# Mutating a nanobody against a Streptosporangiales ester cyclase

The starting design was a 113-residue nanobody, modelled with all three complementarity-determining regions (CDRs) against a patch of loops and strands on an ester cyclase from Streptosporangiales. Structures and binding outcomes alike were computed, and none was measured.

Target sequence, possibly one domain of the enzyme: MEKLQATAREFYTAIDSQDWNTVERLVTPDFVAQVSDSSPMELPAWRQQLEMFHQGFPDGHHIIDEYVIGANAVVTRCRFQGTHTGVFHEIAPTGRDVSAGVIHIDHFIDGKIARHLGQLNMLGMLSQLRATPERD

Starting nanobody: DVQLQASGGGSVQAGGSLRLSCVASQNISSFPGLGWYRQVPGSQRERVALIAGGIIFYAGSVEGRFTISRDNAKNSIYLQMNNLKPEDSAVYYCRASKRGRYWGQGTQVTVSS

The two are predicted to dock like this:
């Protein structure tokens, strides 16, 4: 129970740090990720998606607000936070802070993450980038 | 984690100037975002000025009056505030962002009519 939670925490820290050696150590060889309505992604394709987020939000990171621990799964309720200082989904940098809810389910096999499922509030995130510019 | 120490606040008459300073405990050249934010009681913190890569953002209300700058050798970020108005009164916070948001302690700016 605590071991799965610790592994999940390490996984999100590694993602936020772009520490791909650690990510590769924590996942199974046949790792699959699926975020929102995406097709299933193997690690290289998923890494490219995360790199696009990092391009838009170089300070992007996860705040984990809640863990729900199953026998072979960890659910994390997170906020993804960052500052829009690079191009993201063809939107030029706005300098705006974003905070978007994301829920993940990480399924484990033999202490390693085999499937990474996520649901990101992308509409909320994009709305924050397109909101009326801050006045003052 | 990085530690930030903000200073330079105080009381000033409208039309006056203040310069805020923020000293970081780490090399600031490695941070993608460096900025100043302010907060009036009961409101959210709002961006005043931000340096991100080669881009500088200002809040519309301070553009032309405030200038953000940095000195990498001194690990310091500055906010030069000219032609201050009563509505600029707030607690000012420096912020550094990388894989998290790191805030300095606030420094009070009070502008009298």
């Amino acid at each position: 129970m605590e071991k799965l939670q610790a592994t999940a925490r390490e996984f999100y820290t590694a993602i936020d740090s772009q520490d791909w050696n650690t990510v590769e150590r924590l996942v199974t060889p046949d790792f699959v990720a699926q975020v929102s309505d995406s097709s299933p992604m193997e690690l290289p394709a998923w890494r490219q998606q995360l790199e696009m987020f990092h391009q838009g939000f170089p300070d992007g990171h996860h705040i984990i607000d809640e863990y729900v621990i199953g026998a072979n799964a960890v659910v994390t309720r997170c906020r993804f936070q960052g500052t829009h200082t690079g191009v993201f989904h063809e939107i030029a940098p706005t300098g705006r802070d974003v905070s978007a809810g994301v829920i993940h389910i990480d399924h484990f096999i033999d202490g390693k993450i085999a499937r990474h499922l996520g649901q990101l509030n992308m509409l909320g995130m994009l709305s924050q980038l397109r909101a009326t510019p801050e006045r003052d | 984690d990085v530690q930030l120490q903000a200073s330079g606040g105080g009381s000033v008459q409208a039309g006056g100037s203040l310069r805020l300073s923020c000293v970081a405990s780490q090399n600031i050249s490695s941070f993608p975002g460096l900025g100043w934010y302010r907060q009036v009681p009961g409101s959210q913190r709002e961006r005043v000025a931000l340096i991100a890569g080669g881009i500088i953002f200002y809040a519309g209300s301070v553009e032309g009056r405030f200038t953000i700058s940095r000195d990498n050798a001194k690990n310091s970020i500055y906010l030069q505030m000219n032609n201050l108005k009563p509505e600029d009164s707030a607690v000012y916070y420096c912020r550094a962002s990388k894989r998290g948001r790191y805030w300095g302690q606030g420094t009070q700016v009070t502008v009298s009519s």

Numbering runs sequentially along each chain, without an antibody scheme. CDR1 lay against target P58 and D59, while CDR2 and framework residue R47 covered target T85 and the P93–G95 loop. CDR3 reached target D59, D97, the Q81–T83 strand and helical residues D16 and S17. Each design was made from, and compared with, the best so far, called the incumbent. Mutated positions always belong to the nanobody.

Design 1. The mutations were A to Y at position 59, R to L at position 99 and R to Y at position 101. A59 had grazed target D136, R99 had lain against target D16 and S17, hydrogen-bonding to the latter, and R101 had touched target Q81, G82, D97 and V98. Predicted affinity was far lower, and no reliable pose emerged. Removing two arginines near acidic residues may have contributed, but the three effects could not be separated.

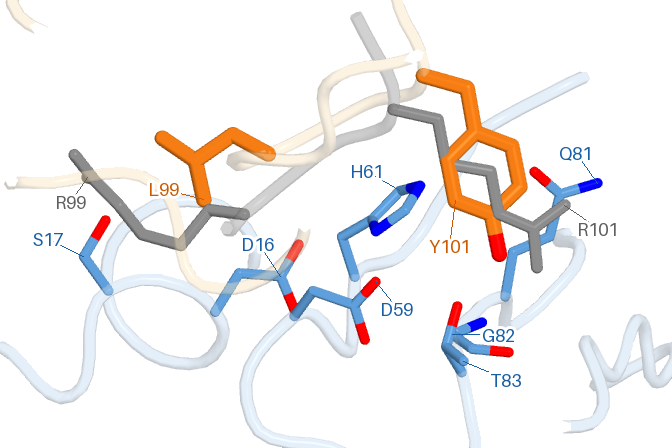
R to Y at position 101 and R to L at position 99 near target D16, S17, H61 and Q81, with old side chains gray, new ones orange and target residues blue. Dashes in these pictures mark polar contacts in a single prediction; a bond that most other predictions lack is treated as absent in the text.

Design 2. L to I at position 50 accompanied R to K at position 101. L50 had rested on target G95, and R101 had hydrogen-bonded to the backbone of target G82 and V98. Computed binding went down sharply, leaving the placement uncertain. Both mutations look conservative, but isoleucine branches closer to the backbone and lysine offers fewer hydrogen-bonding arrangements, and either could have mattered.

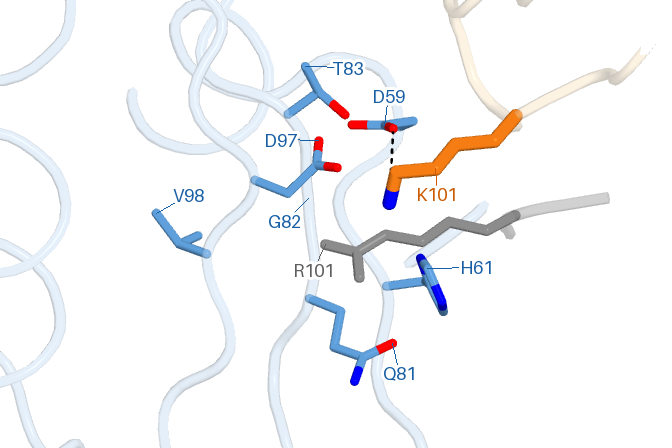
R to K at position 101 beside target Q81, G82, D97 and V98.

Design 3. The only mutation was R to F at position 101, where arginine had packed against target Q81 and D97. It was predicted to be beneficial, and this design became the incumbent. F101 lay against target H61, G82 and D97. Packing a flat, nonpolar ring there apparently outweighed the loss of a charge and the hydrogen bonds to backbone.

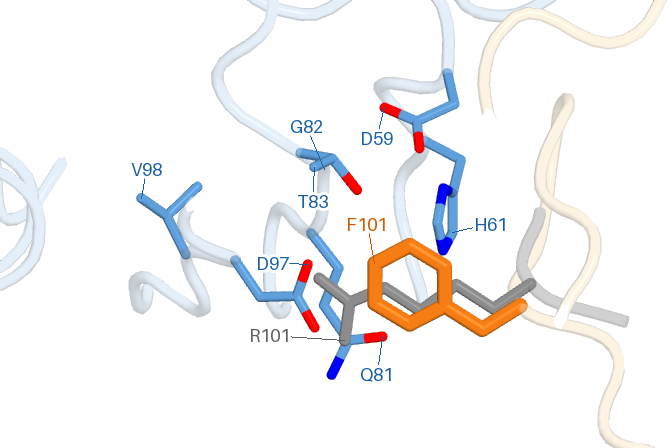
R to F at position 101 beside target H61, G82 and D97.

Design 4. I to K at position 55 was paired with G to A at position 100. I55 had touched target P93, and G100 had skirted target D59 and H61. The design was predicted to bind better, and both mutations were kept. K55 still touched target P93, A100 only brushed target H61, and nanobody P32 lost its packing on target D59. These contacts did not explain the gain, although alanine may have stiffened CDR3.

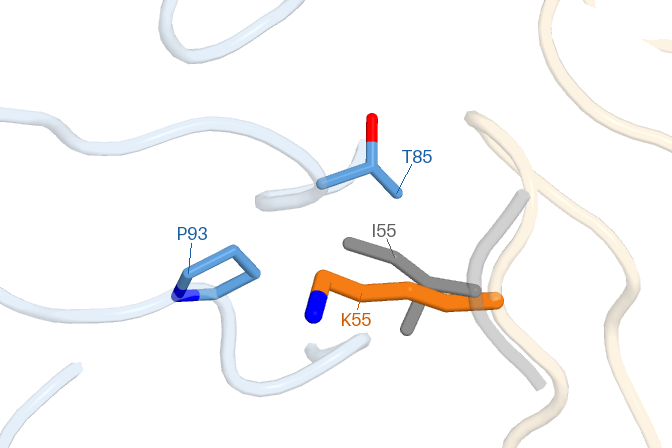
I to K at position 55 near target T85 and P93.

Design 5. This design carried L to F at position 50, A to P at position 52 and S to I at position 97. The old residues had met target G95, T85 and D59, respectively, the serine through a hydrogen bond. Predicted affinity was much lower, with no dependable model of the complex. Isoleucine cannot supply that bond, and the extra bulk or the proline may also have distorted CDR2.

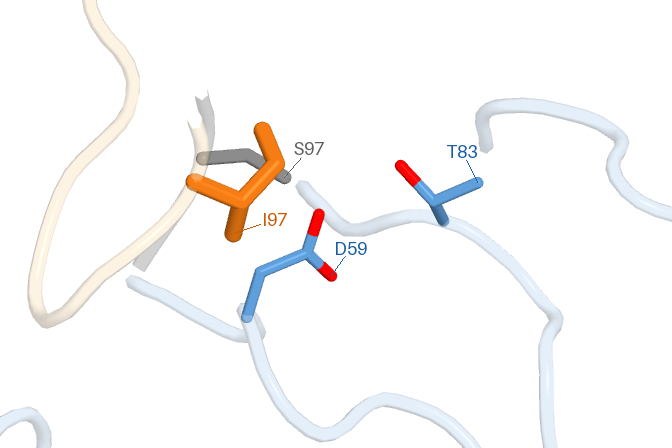
S to I at position 97, overlaid on the earlier pose, with target D59 and T83.

Design 6. The mutation was K to R at position 98, a residue only lightly touching target P58 through H61. It was predicted to be neutral and was not kept. Arginine made the same glancing contacts, suggesting that either long cation suited this peripheral position.

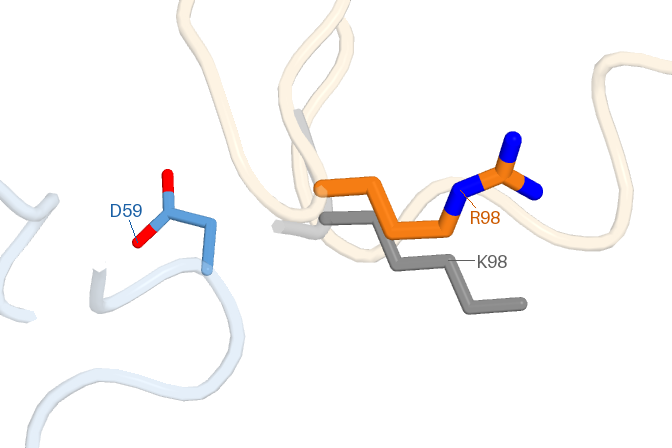
K to R at position 98 near target D59.

Design 7. F to G at position 57 removed a ring that had covered target P93, T94 and G95. Computed binding went down steeply, and the nanobody had no convincing pose. As the sole mutation, it showed the importance of F57, probably because a broad ring fits the exposed proline and backbone of this loop. Glycine may also have loosened CDR2.

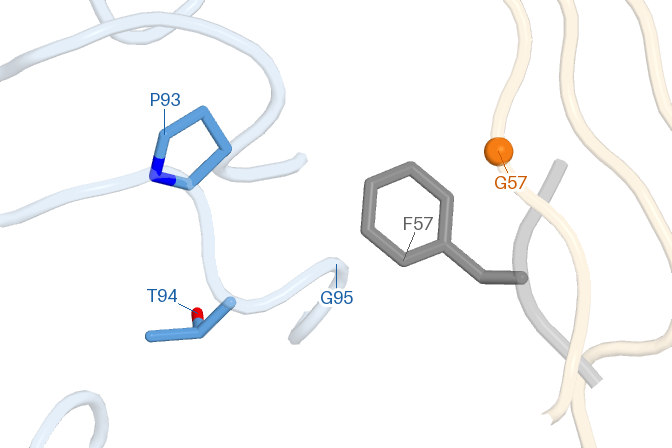
F to G at position 57 against target P93, T94 and G95.

Design 8. The mutations were F to I at position 57, R to Q at position 95 and S to G at position 97. F57 had covered the target's P93 loop, R95 had formed a salt bridge to target D97 and a hydrogen bond to target T83, and S97 had bonded to target D59. The design was predicted to bind far worse and could not be placed reliably. It lacked a ring, a charge and a hydroxyl, any of which might account for the decline.

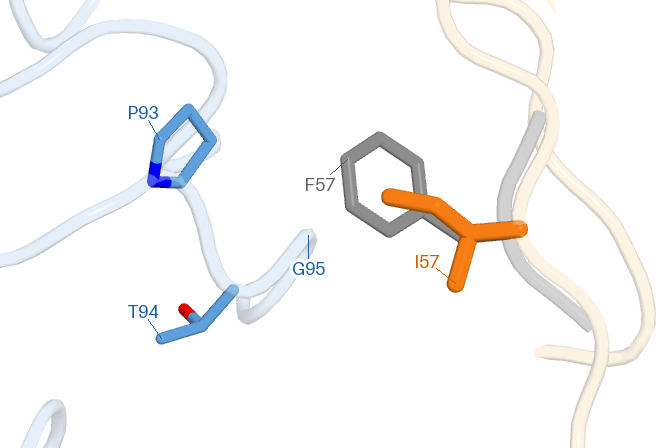
F to I at position 57, overlaid on the earlier pose, with target P93, T94 and G95.

Design 9. A to L at position 52 came with S to N at position 97 and F to R at position 101. A52 had touched target T85, S97 target D59, and F101 target H61, Q81, G82 and D97. The combination was predicted to be strongly deleterious, and its pose was unresolved. Besides undoing an earlier gain, it enlarged two small interface residues, perhaps crowding them.

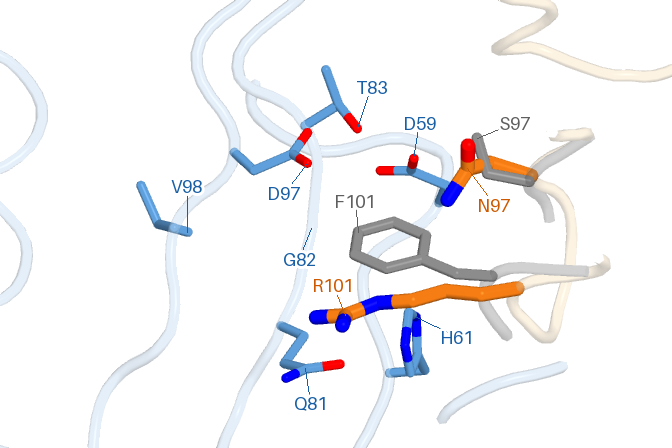
F to R at position 101 and S to N at position 97, overlaid on the earlier pose, with target D59, H61 and D97.

Design 10. This design combined K to V at position 55, A to G at position 100 and F to E at position 101. K55 had met target P93, while A100 had grazed target H61 and F101 had packed between that histidine and target D97. Predicted affinity was far lower, without a trustworthy pose. Glutamate beside target D97 could have been repelled, though that mutation was not tested alone.

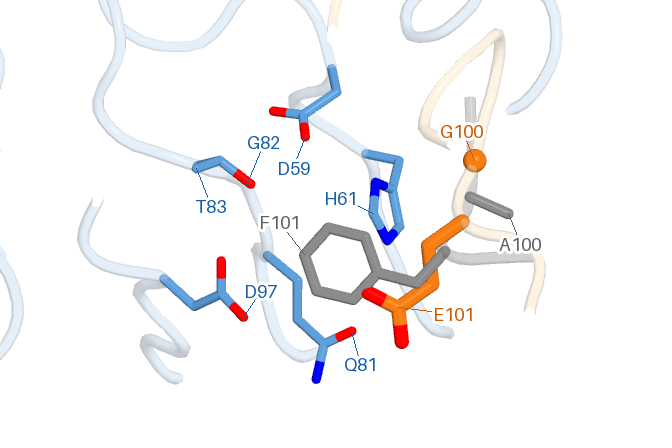
F to E at position 101 and A to G at position 100, overlaid on the earlier pose, with target D59, H61 and D97.

Design 11. R to N at position 95 replaced the partner of target T83 and D97. Computed binding went down markedly, and no clear arrangement emerged. Asparagine can form hydrogen bonds, but it is short and uncharged, so polarity alone seemed insufficient.

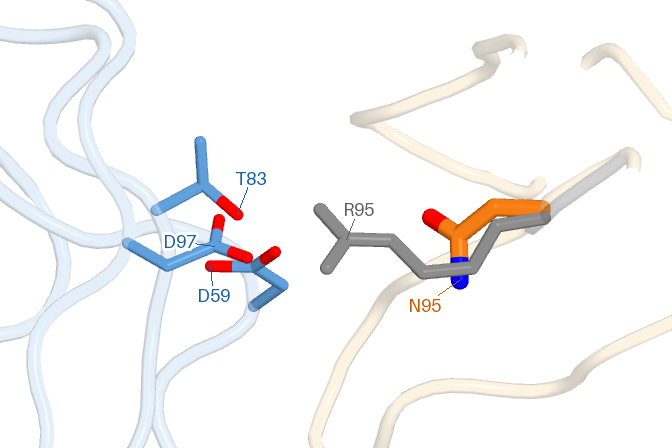
R to N at position 95, overlaid on the earlier pose, with target D59, T83 and D97.

Design 12. R to E at position 95 reversed the charge that had paired with target D97. This design was predicted to bind much worse, again with an uncertain pose. A carboxylate near target D59 and D97 would probably turn attraction into repulsion.

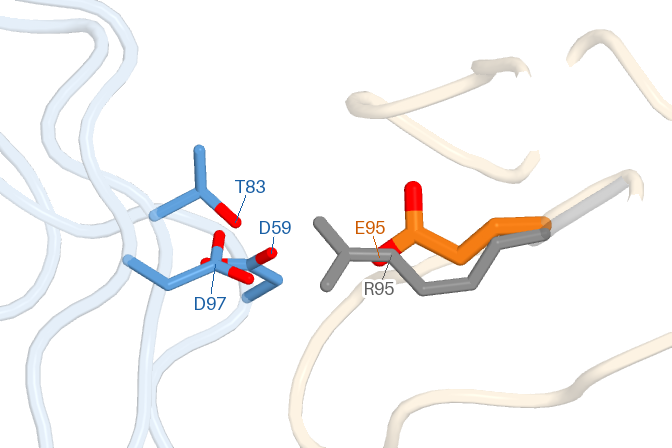
R to E at position 95, overlaid on the earlier pose, with target D59, T83 and D97.

Design 13. The mutations were S to N at position 97, K to R at position 98 and F to R at position 101. S97 had bonded to target D59, K98 had brushed the same loop, and F101 had packed on target H61 and its neighbors. Predicted affinity was much lower, and the complex was poorly defined. Since R98 alone had been neutral, suspicion fell on the two mutations shared with design 9.

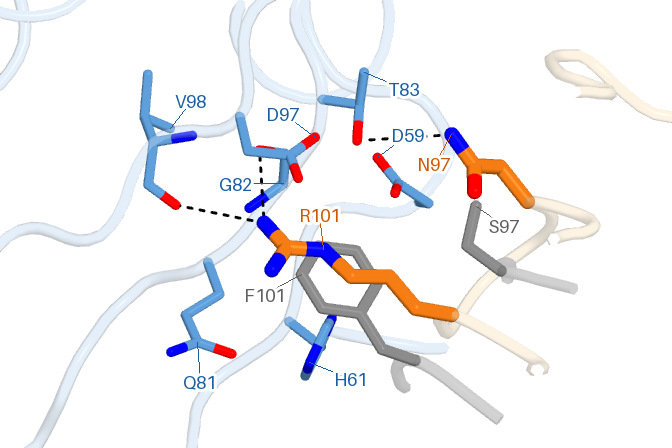
F to R at position 101 and S to N at position 97 near target D59, H61 and D97.

Design 14. R to V at position 95 joined S to D at position 97 and R to H at position 99. The old side chains had hydrogen-bonded to target T83, D59 and S17, respectively. Together the mutations were predicted to be highly deleterious, yielding no credible pose. Losing two arginines and adding an aspartate plausibly left CDR3 ill matched to this acidic surface.

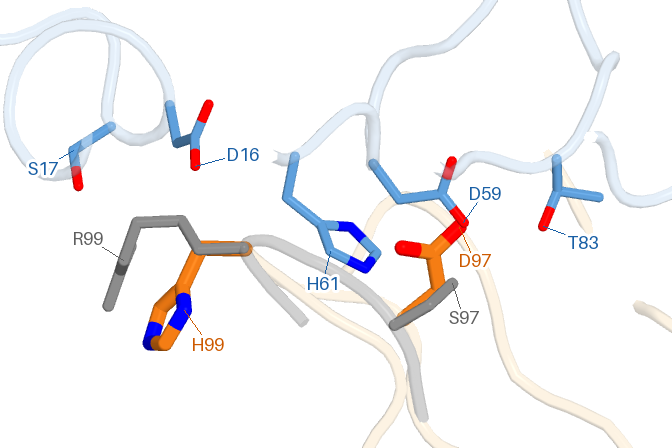
S to D at position 97 and R to H at position 99, overlaid on the earlier pose, with target D16, S17 and D59.

Design 15. F to T at position 57 was paired with R to K at position 95, altering the residues on the target's P93 loop and on target T83 and D97. Computed binding went down greatly, and the nanobody sat differently. K95 bonded to target T83 and formed salt bridges with target D59 and D97, but T57 made no lasting contact. Salt bridges apparently could not compensate for the missing ring, although lysine may have carried its own cost.

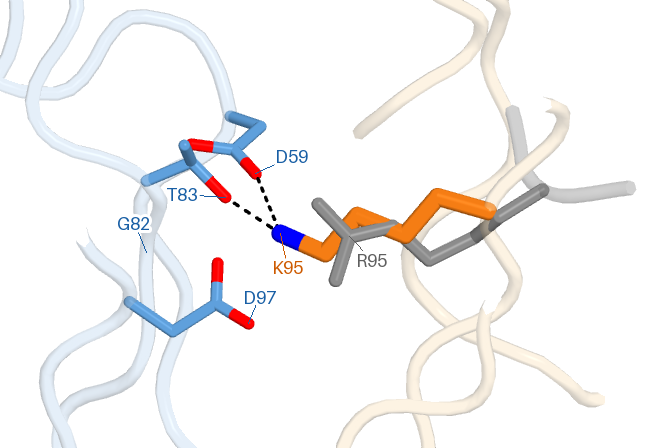
R to K at position 95 with target D59, T83 and D97.

Design 16. This design had R to K at position 95, R to P at position 99 and F to Q at position 101. R95 had paired with target D97, R99 had reached target D16 and S17, and F101 had lain against target H61. It was predicted to bind far worse and lacked a reliable pose. Proline may have bent CDR3 while glutamine gave up the ring's packing, so lysine's effect remained unknown.

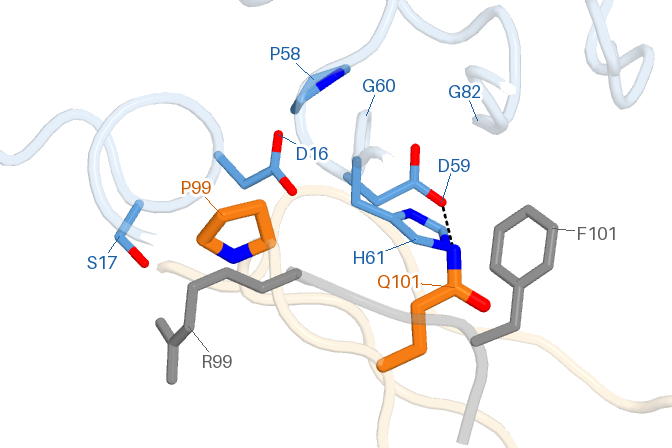
F to Q at position 101 and R to P at position 99 near target D16, S17 and H61.

Design 17. The mutations were P to A at position 32, G to D at position 54 and K to R at position 98. P32 had packed on target P58, G54 had made no persistent contact, and K98 had skimmed the same target loop as P32. Predicted affinity was higher, and all three passed into the incumbent. A32 touched both target P58 and D59, while D54 had no stable partner and R98 stayed peripheral. The regained contact may have helped, but no mutation could be credited individually.

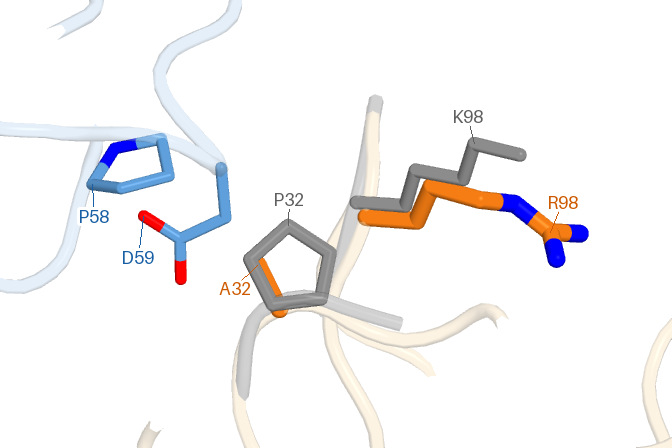
P to A at position 32 and K to R at position 98 near target P58 and D59.

Design 18. S to T at position 30 accompanied A to P at position 32 and G to V at position 33, all in CDR1. Only A32 had consistently touched the target, at P58 and D59. Computed binding went up, and the mutations were kept. P32 retained both contacts, V33 packed on target D59 and T83, and nanobody F57 gained contact with target T85; T30 remained without a partner. Valine may have filled space that glycine left empty, though its contribution was not isolated.

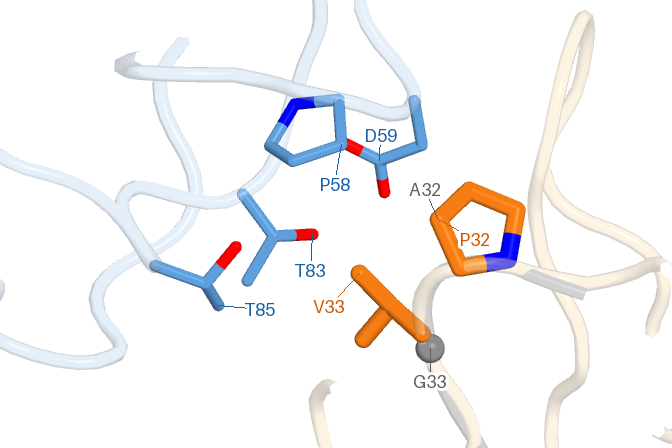
A to P at position 32 and G to V at position 33 with target P58, D59, T83 and T85.

Design 18 was the best overall, with a confidently modelled interface and far higher predicted affinity than the start. It differed from the starting nanobody by T30, V33, D54, K55, R98, A100 and F101.

Final nanobody: DVQLQASGGGSVQAGGSLRLSCVASQNISTFPVLGWYRQVPGSQRERVALIAGDKIFYAGSVEGRFTISRDNAKNSIYLQMNNLKPEDSAVYYCRASRRAFYWGQGTQVTVSS

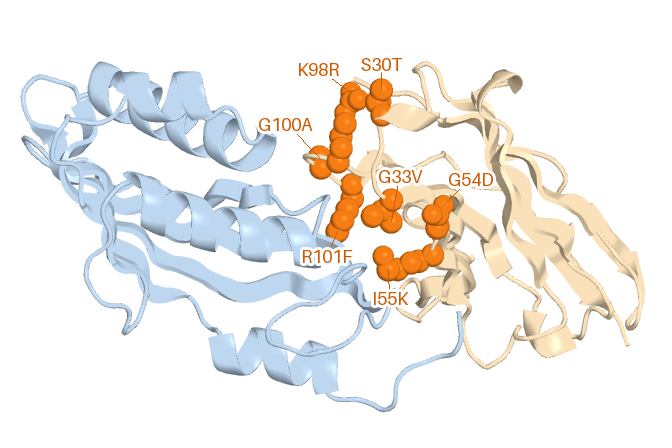
The final complex, with the target pale blue, the nanobody pale orange and side chains differing from the start as orange spheres.

For this target, the predictions favored phenylalanine at position 57 over the target's P93–G95 loop, arginine at position 95 against target T83 and D97, and phenylalanine at position 101 against target H61, Q81 and G82. Single mutations supported each choice. Evidence from combinations also favored a small hydroxyl at position 97 for target D59, arginine at position 99 for target D16 and S17, and compact nonpolar residues at positions 32, 33, 50 and 52. Position 98 accepted either lysine or arginine. The predictions argued against shrinking F57, against a short neutral or an acidic residue at position 95 and, less certainly, against enlarging positions 52 and 97 or placing other acids beside the target's aspartates.